# Designing a nanobody against a G1 family glutamic endopeptidase

The target is a G1 family glutamic endopeptidase from the Terrabacteria group, possibly a single domain of it: MTSTGTPFTSITGTWKVPAVSPTKTATYSSNWIGIDGFNNSSLIQTGTESDYYSRSAHYAVWWEILPAAETPITTMTVHPGDVMTASITRGVNSVWTITIADASTGQSSTTTHTYTGPLTSAEWIEEAPTIGGRVATLAHYGSATFDPGTANGITPGFTAADSGAMVQKGIQVSTPSVPDVEADGFNVAYGSTAPSAP

The starting binder, a nanobody numbered sequentially along its chain: QVQLVESGGGLVQPGGRLRLSCAASGFTPRILAMQWYRQSPGTERELVAAIEMAGGKTDYGDSVKGRFTISRDNAKTTVYLEMNSLKPEDTATYYCSAATRFEQYWGRGTQVTVSS

Predicted starting complex, target first:
């Protein structure tokens, strides 16, 4: 989602941590929200990982401000099926607040950081992350839901033009739904078949 | 406007060495990592080497560990592949790639031929 003149100064998102199926080799997935990065070199973001490696599923919570590497939030333990809520909000003097909470456990993390960027995009992403420099093979997460979300405190007004699919090795491995009726939510399915809207 | 330009491929004898370069330009999103892949006719494209641009952390395919070294020059947005102890099975088209947060981009490839 890109700005048409008003900078993005806040984003919120809600998602359920997907469970991942066993895979023969290591696979990874991330669910996150962020501001910037789509058409510029800045990015402030927070999210969860649902990964499969070493014969088991692994889940984690993190935040990241480019160019620095991600910071794990080790005070939170997340599980598949947990409902996560997150916000990234500009305060005064370029001090931003990142909050991510697990409604299922009652755990949360709030941090503040100086961040300066063009504020030209806001995004809700399910992806294969980059691990150790390589683009990871996408984990088998079944389906992920982002619903509801806001940008600048209001409904983002999602359209089909805001969506993207992931392709690996010539095969579409991630497919978004159309936006829901409220235009503040969508599903993303593993594979090439679009899921129903939430 | 996005470009990935590979250079340094060629013909070399077994046991020889080559250095590949890949220069990236025109990227508006931050490049998080760059990679080398290779592909022989009739095979799938496979990872050769990868590097994180910020931290310099590297990874290698099993068949090239100890023989190939990836490095970066962030000022030029360029990565290099030092290829030592080359074998006939290293013969392939070598592709540079770059990953942003949103997409993975590919170069046109450069041919490396190792023949006795």

Every structure and binding effect described here is computed, not measured.

## 1. Ala33→Ser, Glu52→Ala and Arg101→Ile

Does binding rise when the starting nanobody takes Ala33→Ser, Glu52→Ala and Arg101→Ile? Yes, predicted binding rises sharply.

In CDR1, Ala33 only rests against target Gly133, whereas serine hydrogen-bonds to that backbone and touches target Arg134. In CDR2, Glu52 lies against target Gly132, whereas alanine sits on Gly133, their backbones hydrogen-bonded. Exposed glycine backbone plausibly suits such small partners.

In CDR3, Arg101 forms salt bridges with target Glu64 and Glu127 and a hydrogen bond with Gln45. Isoleucine gives these up and nestles against target Ile125 and Glu127. The whole pose shifts, bringing CDR1 onto target Gly37 and Phe38, so no single replacement can claim the gain. This design becomes the parent, the best so far, on which the next is built.

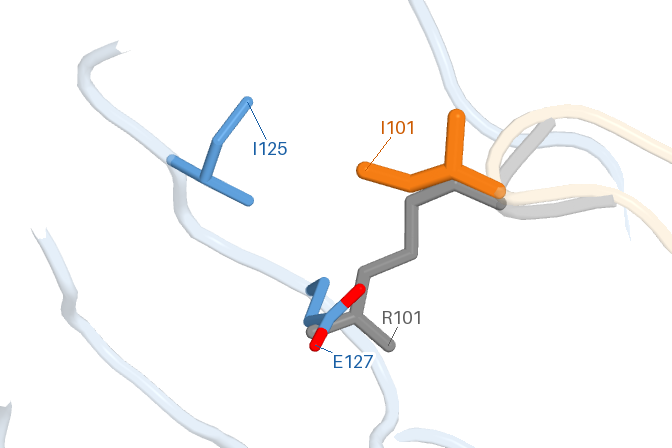
Arg101→Ile beside target Ile125 and Glu127, with the old binder laid onto the new pose, the old side chain gray, the new one orange and target residues blue. In every panel, a dashed line is a polar contact in that particular model; the discussion ignores those that don't recur across predictions.

## 2. Gln104→Glu

What's the verdict on Gln104→Glu in CDR3? Favourable: predicted binding improves.

The glutamine has no lasting contact in the parent, and the glutamate only grazes target Val167, while binder Ala52 eases away from target Gly133. These contacts don't explain the gain, though the added negative charge might act at a distance. This design is the new parent.

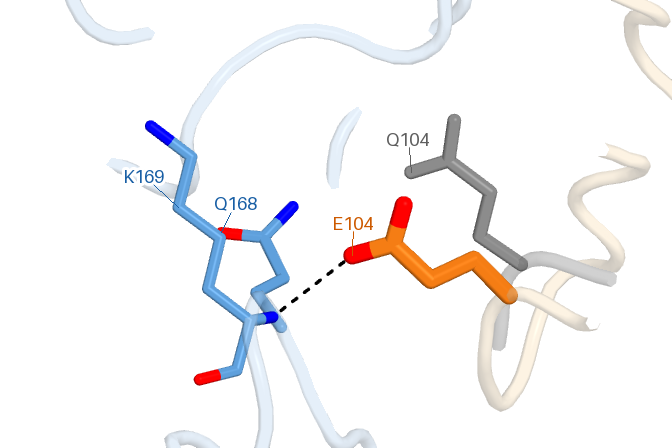
Gln104→Glu with target Gln168 and Lys169.

## 3. Asp59→Asn, Ile101→Phe and Phe102→Arg

Is binding tighter, looser or the same with Asp59→Asn, Ile101→Phe and Phe102→Arg? Much looser, the prediction says.

In the parent, CDR2's Asp59 hydrogen-bonds to the backbone of target Gly133, Ile101 meets target Ile125, and Phe102 lies against target Phe38 and Gly164. The variant cannot be placed reliably, so its contacts are unknown. Putting a charge where an aromatic ring sits may be costly, but three contact points change at once. The parent stays.

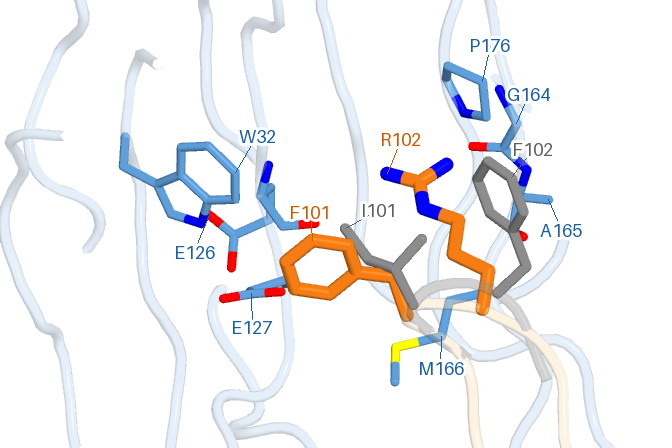
Phe102→Arg and Ile101→Phe laid onto the parent's pose, with target residues including Trp32, Glu127 and Gly164.

## 4. Pro29→Ile, Ala50→Leu and Phe102→Val

Do Pro29→Ile, Ala50→Leu and Phe102→Val give the target a stronger partner? No, a far weaker one is predicted.

The parent touches target Phe38 with both Pro29 in CDR1 and Phe102, while Ala50 in CDR2 fits against target Gly133 and Arg134. No dependable pose emerges for the variant. Leucine may crowd the target loop and valine may leave a gap, but we cannot separate their effects. All three are dropped.

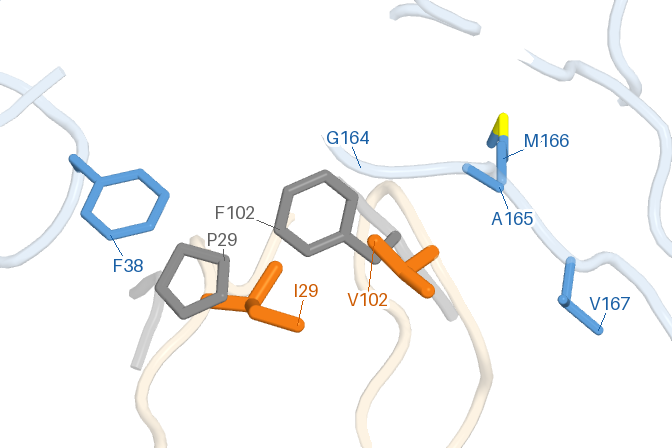
Phe102→Val and Pro29→Ile laid onto the parent's pose, near target Phe38 and the stretch from Gly164 to Val167.

## 5. Pro29→Val

Does Pro29→Val alone reduce the binder's hold? No, the modelled hold is about the same.

Valine leans on target Phe38 as proline does, suggesting that either compact, nonpolar side chain serves. Binder Thr28 loses touch with Phe38, and binder Tyr37 loses a hydrogen bond to target Arg134, at no evident net cost. We keep the parent.

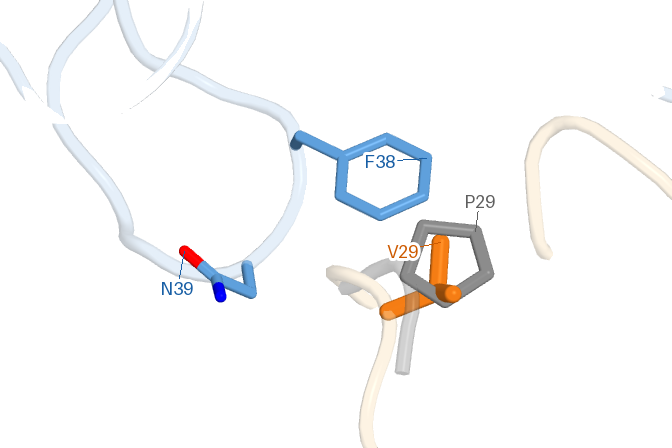
Pro29→Val beside target Phe38 and Asn39.

## 6. Leu32→Phe

Is binding better after Leu32→Phe in CDR1, or not? It is predicted to be far worse.

Leucine makes a nonpolar contact with target Val135, and with phenylalanine the binder finds no convincing placement. Both side chains are hydrophobic, so the likely trouble is shape: a broad, rigid ring may not fit here. Leu32 remains.

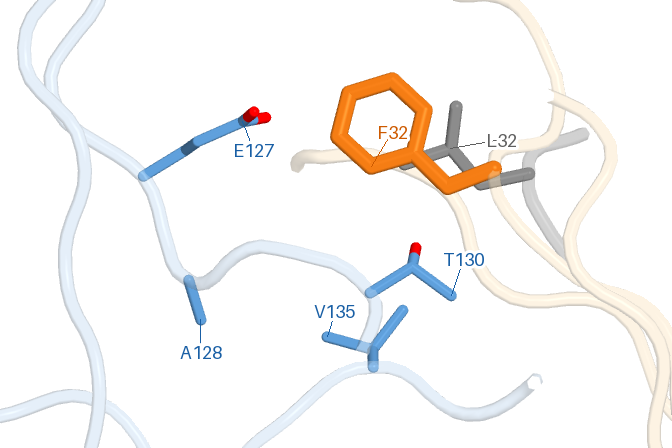
Leu32→Phe among target Glu127, Ala128, Thr130 and Val135.

## 7. Phe102→Asn

Does binding rise after Phe102→Asn? No, predicted binding falls.

Asparagine keeps the main-chain hydrogen bond with target Val167 and adds a bond to the backbone of target Ala165. However, the ring's contacts with target Phe38 and Gly164 disappear. A new hydrogen bond apparently cannot repay that lost packing, perhaps because polar groups must first shed water. Phe102 is retained.

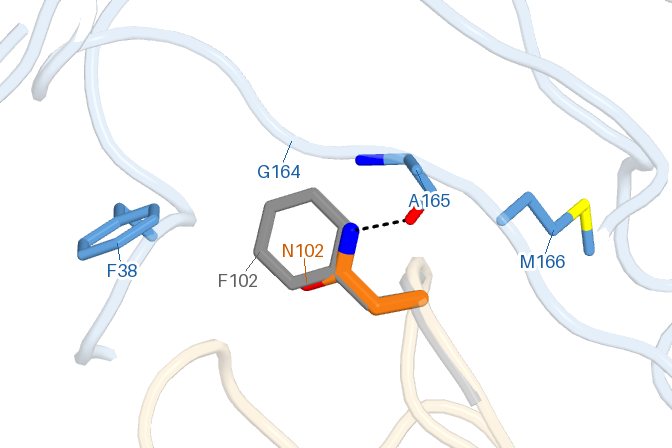
Phe102→Asn with target Phe38, Gly164, Ala165 and Met166.

## 8. Asp59→Ala

What should we make of Asp59→Ala? It is unfavourable, with weaker computed binding.

Aspartate hydrogen-bonds to the backbone of target Gly133. Alanine's methyl group cannot, and merely brushes target Gly132. Binder Ala50 also loses its contact with Gly133, so the carboxylate probably helps seat CDR2 on this loop. The parent keeps Asp59.

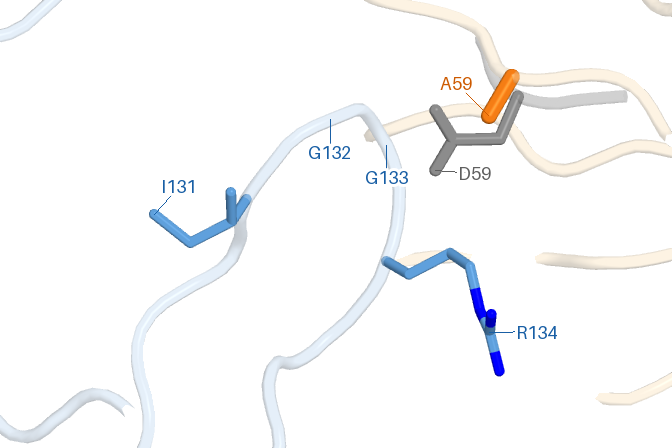
Asp59→Ala beside the target loop from Ile131 to Arg134.

## 9. Ile51→Leu, Ala52→Lys and Asp59→Ser

Tighter, looser or the same after Ile51→Leu, Ala52→Lys and Asp59→Ser, all in CDR2? Far looser, as modelled.

Where alanine only skims the target, Lys52 forms a salt bridge with target Glu64 and touches Thr130. Ser59 bonds to the backbone of target Gly132, and binder Thr28 gains a bond to target Asn39. Yet positions 51 and 59 both lose their hydrogen bonds to target Gly133, which may matter more than the additions. Nothing is carried forward.

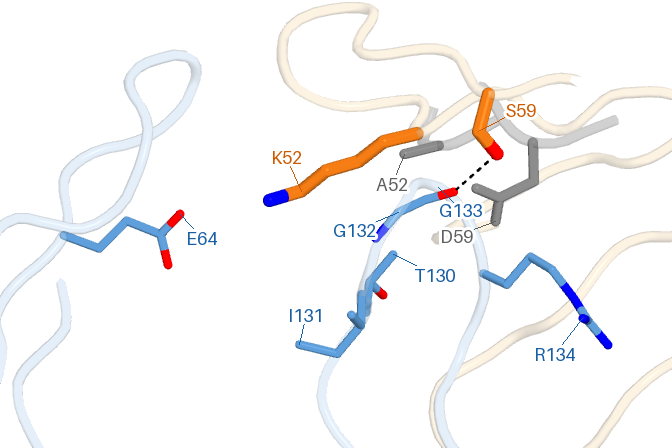
Ala52→Lys and Asp59→Ser with target Glu64 and the loop from Thr130 to Arg134.

## 10. Glu103→Thr

Does Glu103→Thr in CDR3 make a stronger partner for the target? No, a roughly equivalent one is expected.

Both side chains make only glancing contact with target Val167. This position seems peripheral, since neither its charge nor its length makes much difference here. The parent stands.

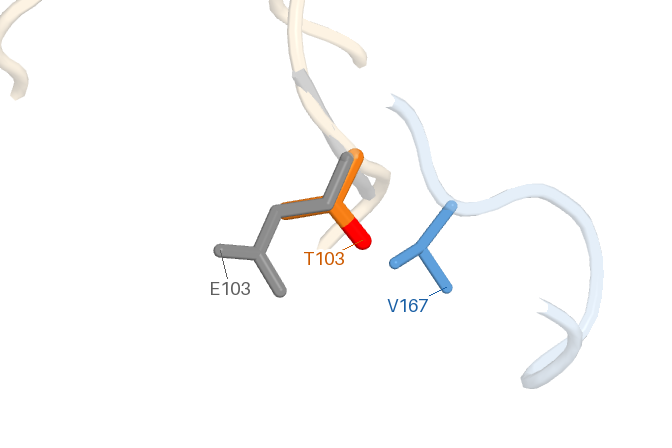
Glu103→Thr near target Val167.

## 11. Pro29→Gly, Ala99→Leu and Ile101→Arg

Do Pro29→Gly, Ala99→Leu and Ile101→Arg weaken the hold? Yes, the predicted hold is greatly reduced.

In the parent, Pro29 meets target Phe38, CDR3's Ala99 meets target Val135, and Ile101 meets target Ile125 and Glu127. The variant's pose is too uncertain to read. Glycine may loosen CDR1, and arginine undoes an earlier replacement, but the blame cannot be divided among the three. The parent is unchanged.

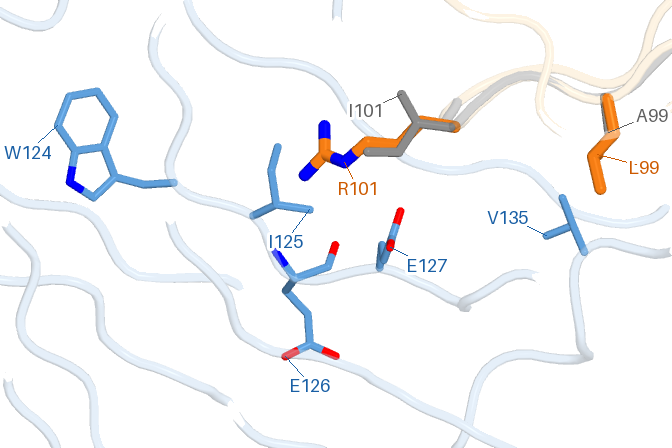
Ile101→Arg and Ala99→Leu laid onto the parent's pose, with target Trp124 to Glu127 and Val135.

## 12. Ala50→Phe

Is binding any better with Ala50→Phe? No, it is computed to be much worse.

Alanine's methyl sits against target Gly133 and Arg134, and with a ring in its place no reliable complex forms in the prediction. There is probably too little room, which would also fit the result with leucine in design 4. Ala50 stays.

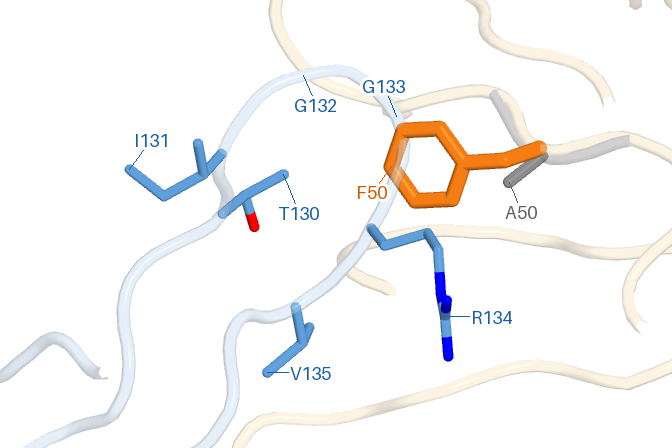
Ala50→Phe laid onto the parent's pose, beside the target loop from Thr130 to Val135.

## 13. Thr28→Met, Ile51→Leu and Ile101→Tyr

Will binding rise with Thr28→Met, Ile51→Leu and Ile101→Tyr? No, it falls steeply in the prediction.

In CDR1, Met28 extends threonine's contact with target Phe38 to Asn39. Leu51 keeps the backbone bond to target Gly133 this time, and Ala52 settles onto that glycine. Tyr101 still touches target Glu127 but trades Ile125 for Trp32. Meanwhile, binder Arg30 stops packing against target Gly37, and Asp59 loses its bond to Gly133. The bulky tyrosine may unseat the binder, though it is not tested alone. We return to the parent.

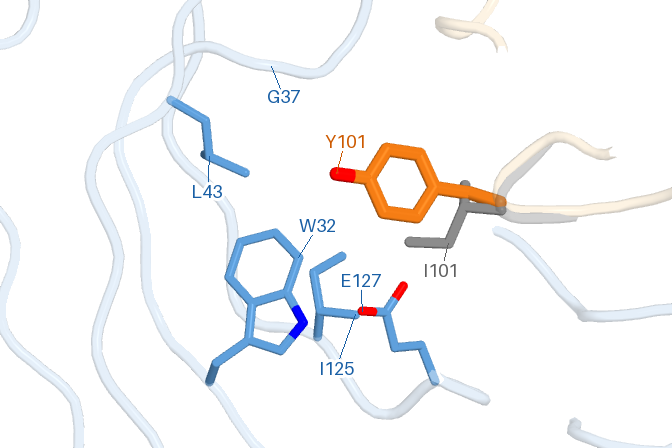
Ile101→Tyr among target Trp32, Gly37, Leu43, Ile125 and Glu127.

## 14. Thr28→Tyr, Ser33→Asn and Asp59→His

What is the verdict on Thr28→Tyr, Ser33→Asn and Asp59→His? Strongly unfavourable, with much weaker predicted binding.

In the parent, Thr28 touches target Phe38, while Ser33 and Asp59 both hydrogen-bond to the backbone of target Gly133. The variant yields no trustworthy pose. Its larger side chains may spoil the geometry of those bonds, but none is isolated. All are discarded.

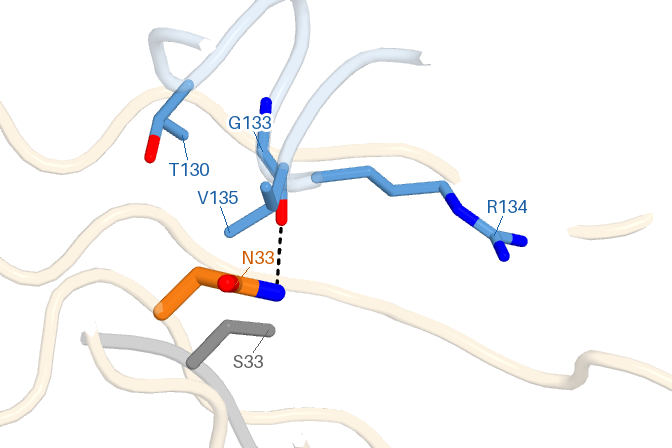
Ser33→Asn with target Thr130, Gly133, Arg134 and Val135.

## 15. Pro29→Val, Gln35→Tyr and Ala99→Glu

Do Pro29→Val, Gln35→Tyr and Ala99→Glu leave binding tighter, looser or the same? Tighter, by prediction.

Val29 preserves the contact with target Phe38. In CDR1, Gln35 scarcely reaches target Arg134, whereas tyrosine lies against it and hydrogen-bonds to the backbone of target Val135. An aromatic ring with a hydroxyl tip is well suited to doing both. Glu99 touches Val135 as alanine does.

Binder Asp59 gains a salt bridge with Arg134, and Ala52 regains its packing and backbone bond with target Gly133. In exchange, binder Tyr37 and Leu47 let go of Arg134, and Thr28 of Phe38. Since Pro29→Val alone makes little difference, the gain probably comes from Tyr35, Glu99 or both. All three are kept.

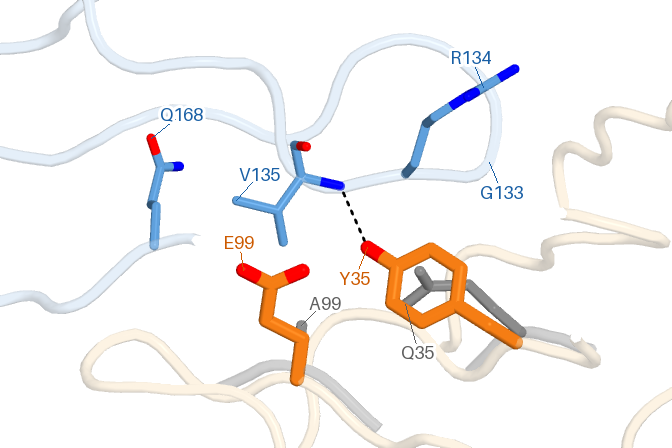
Gln35→Tyr and Ala99→Glu with target Gly133, Arg134, Val135 and Gln168.

## What the target wants from a binder

Design 15 is the best overall, with a confidently modelled interface and far better predicted binding than the start. It carries Pro29→Val, Ala33→Ser, Gln35→Tyr, Glu52→Ala, Ala99→Glu, Arg101→Ile and Gln104→Glu.

Its sequence: QVQLVESGGGLVQPGGRLRLSCAASGFTVRILSMYWYRQSPGTERELVAAIAMAGGKTDYGDSVKGRFTISRDNAKTTVYLEMNSLKPEDTATYYCSAETIFEEYWGRGTQVTVSS

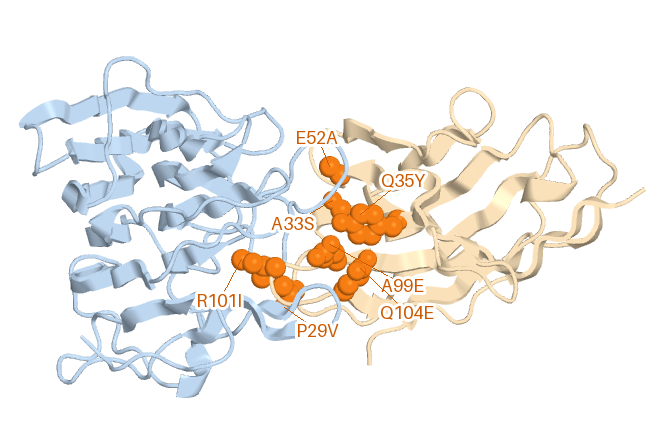
The final complex, with the target pale blue, the binder pale orange and side chains that differ from the start as orange spheres.

The predictions favour a close fit around the target loop from Gly132 to Val135. Binder Ser33, Asp59 and the backbones of positions 51 and 52 hydrogen-bond to target Gly133, with small Ala50 and Ala52 alongside. Binder Tyr35 and Asp59 engage target Arg134, while Leu32 and Glu99 rest on target Val135.

They also favour nonpolar packing nearby: binder Phe102 and a compact valine or proline at 29 against target Phe38, and Ile101 against target Ile125, although alternatives at 101 appear only in combinations. Binder Arg30 bonds to the backbone of target Gly37 and Phe38. Glutamate is preferred to glutamine at 104 for unclear reasons, and 103 accepts glutamate or threonine.

The predictions argue against large rings at binder positions 32 and 50, against stripping Asp59 of its carboxylate, and against trading Phe102's packing for a polar contact.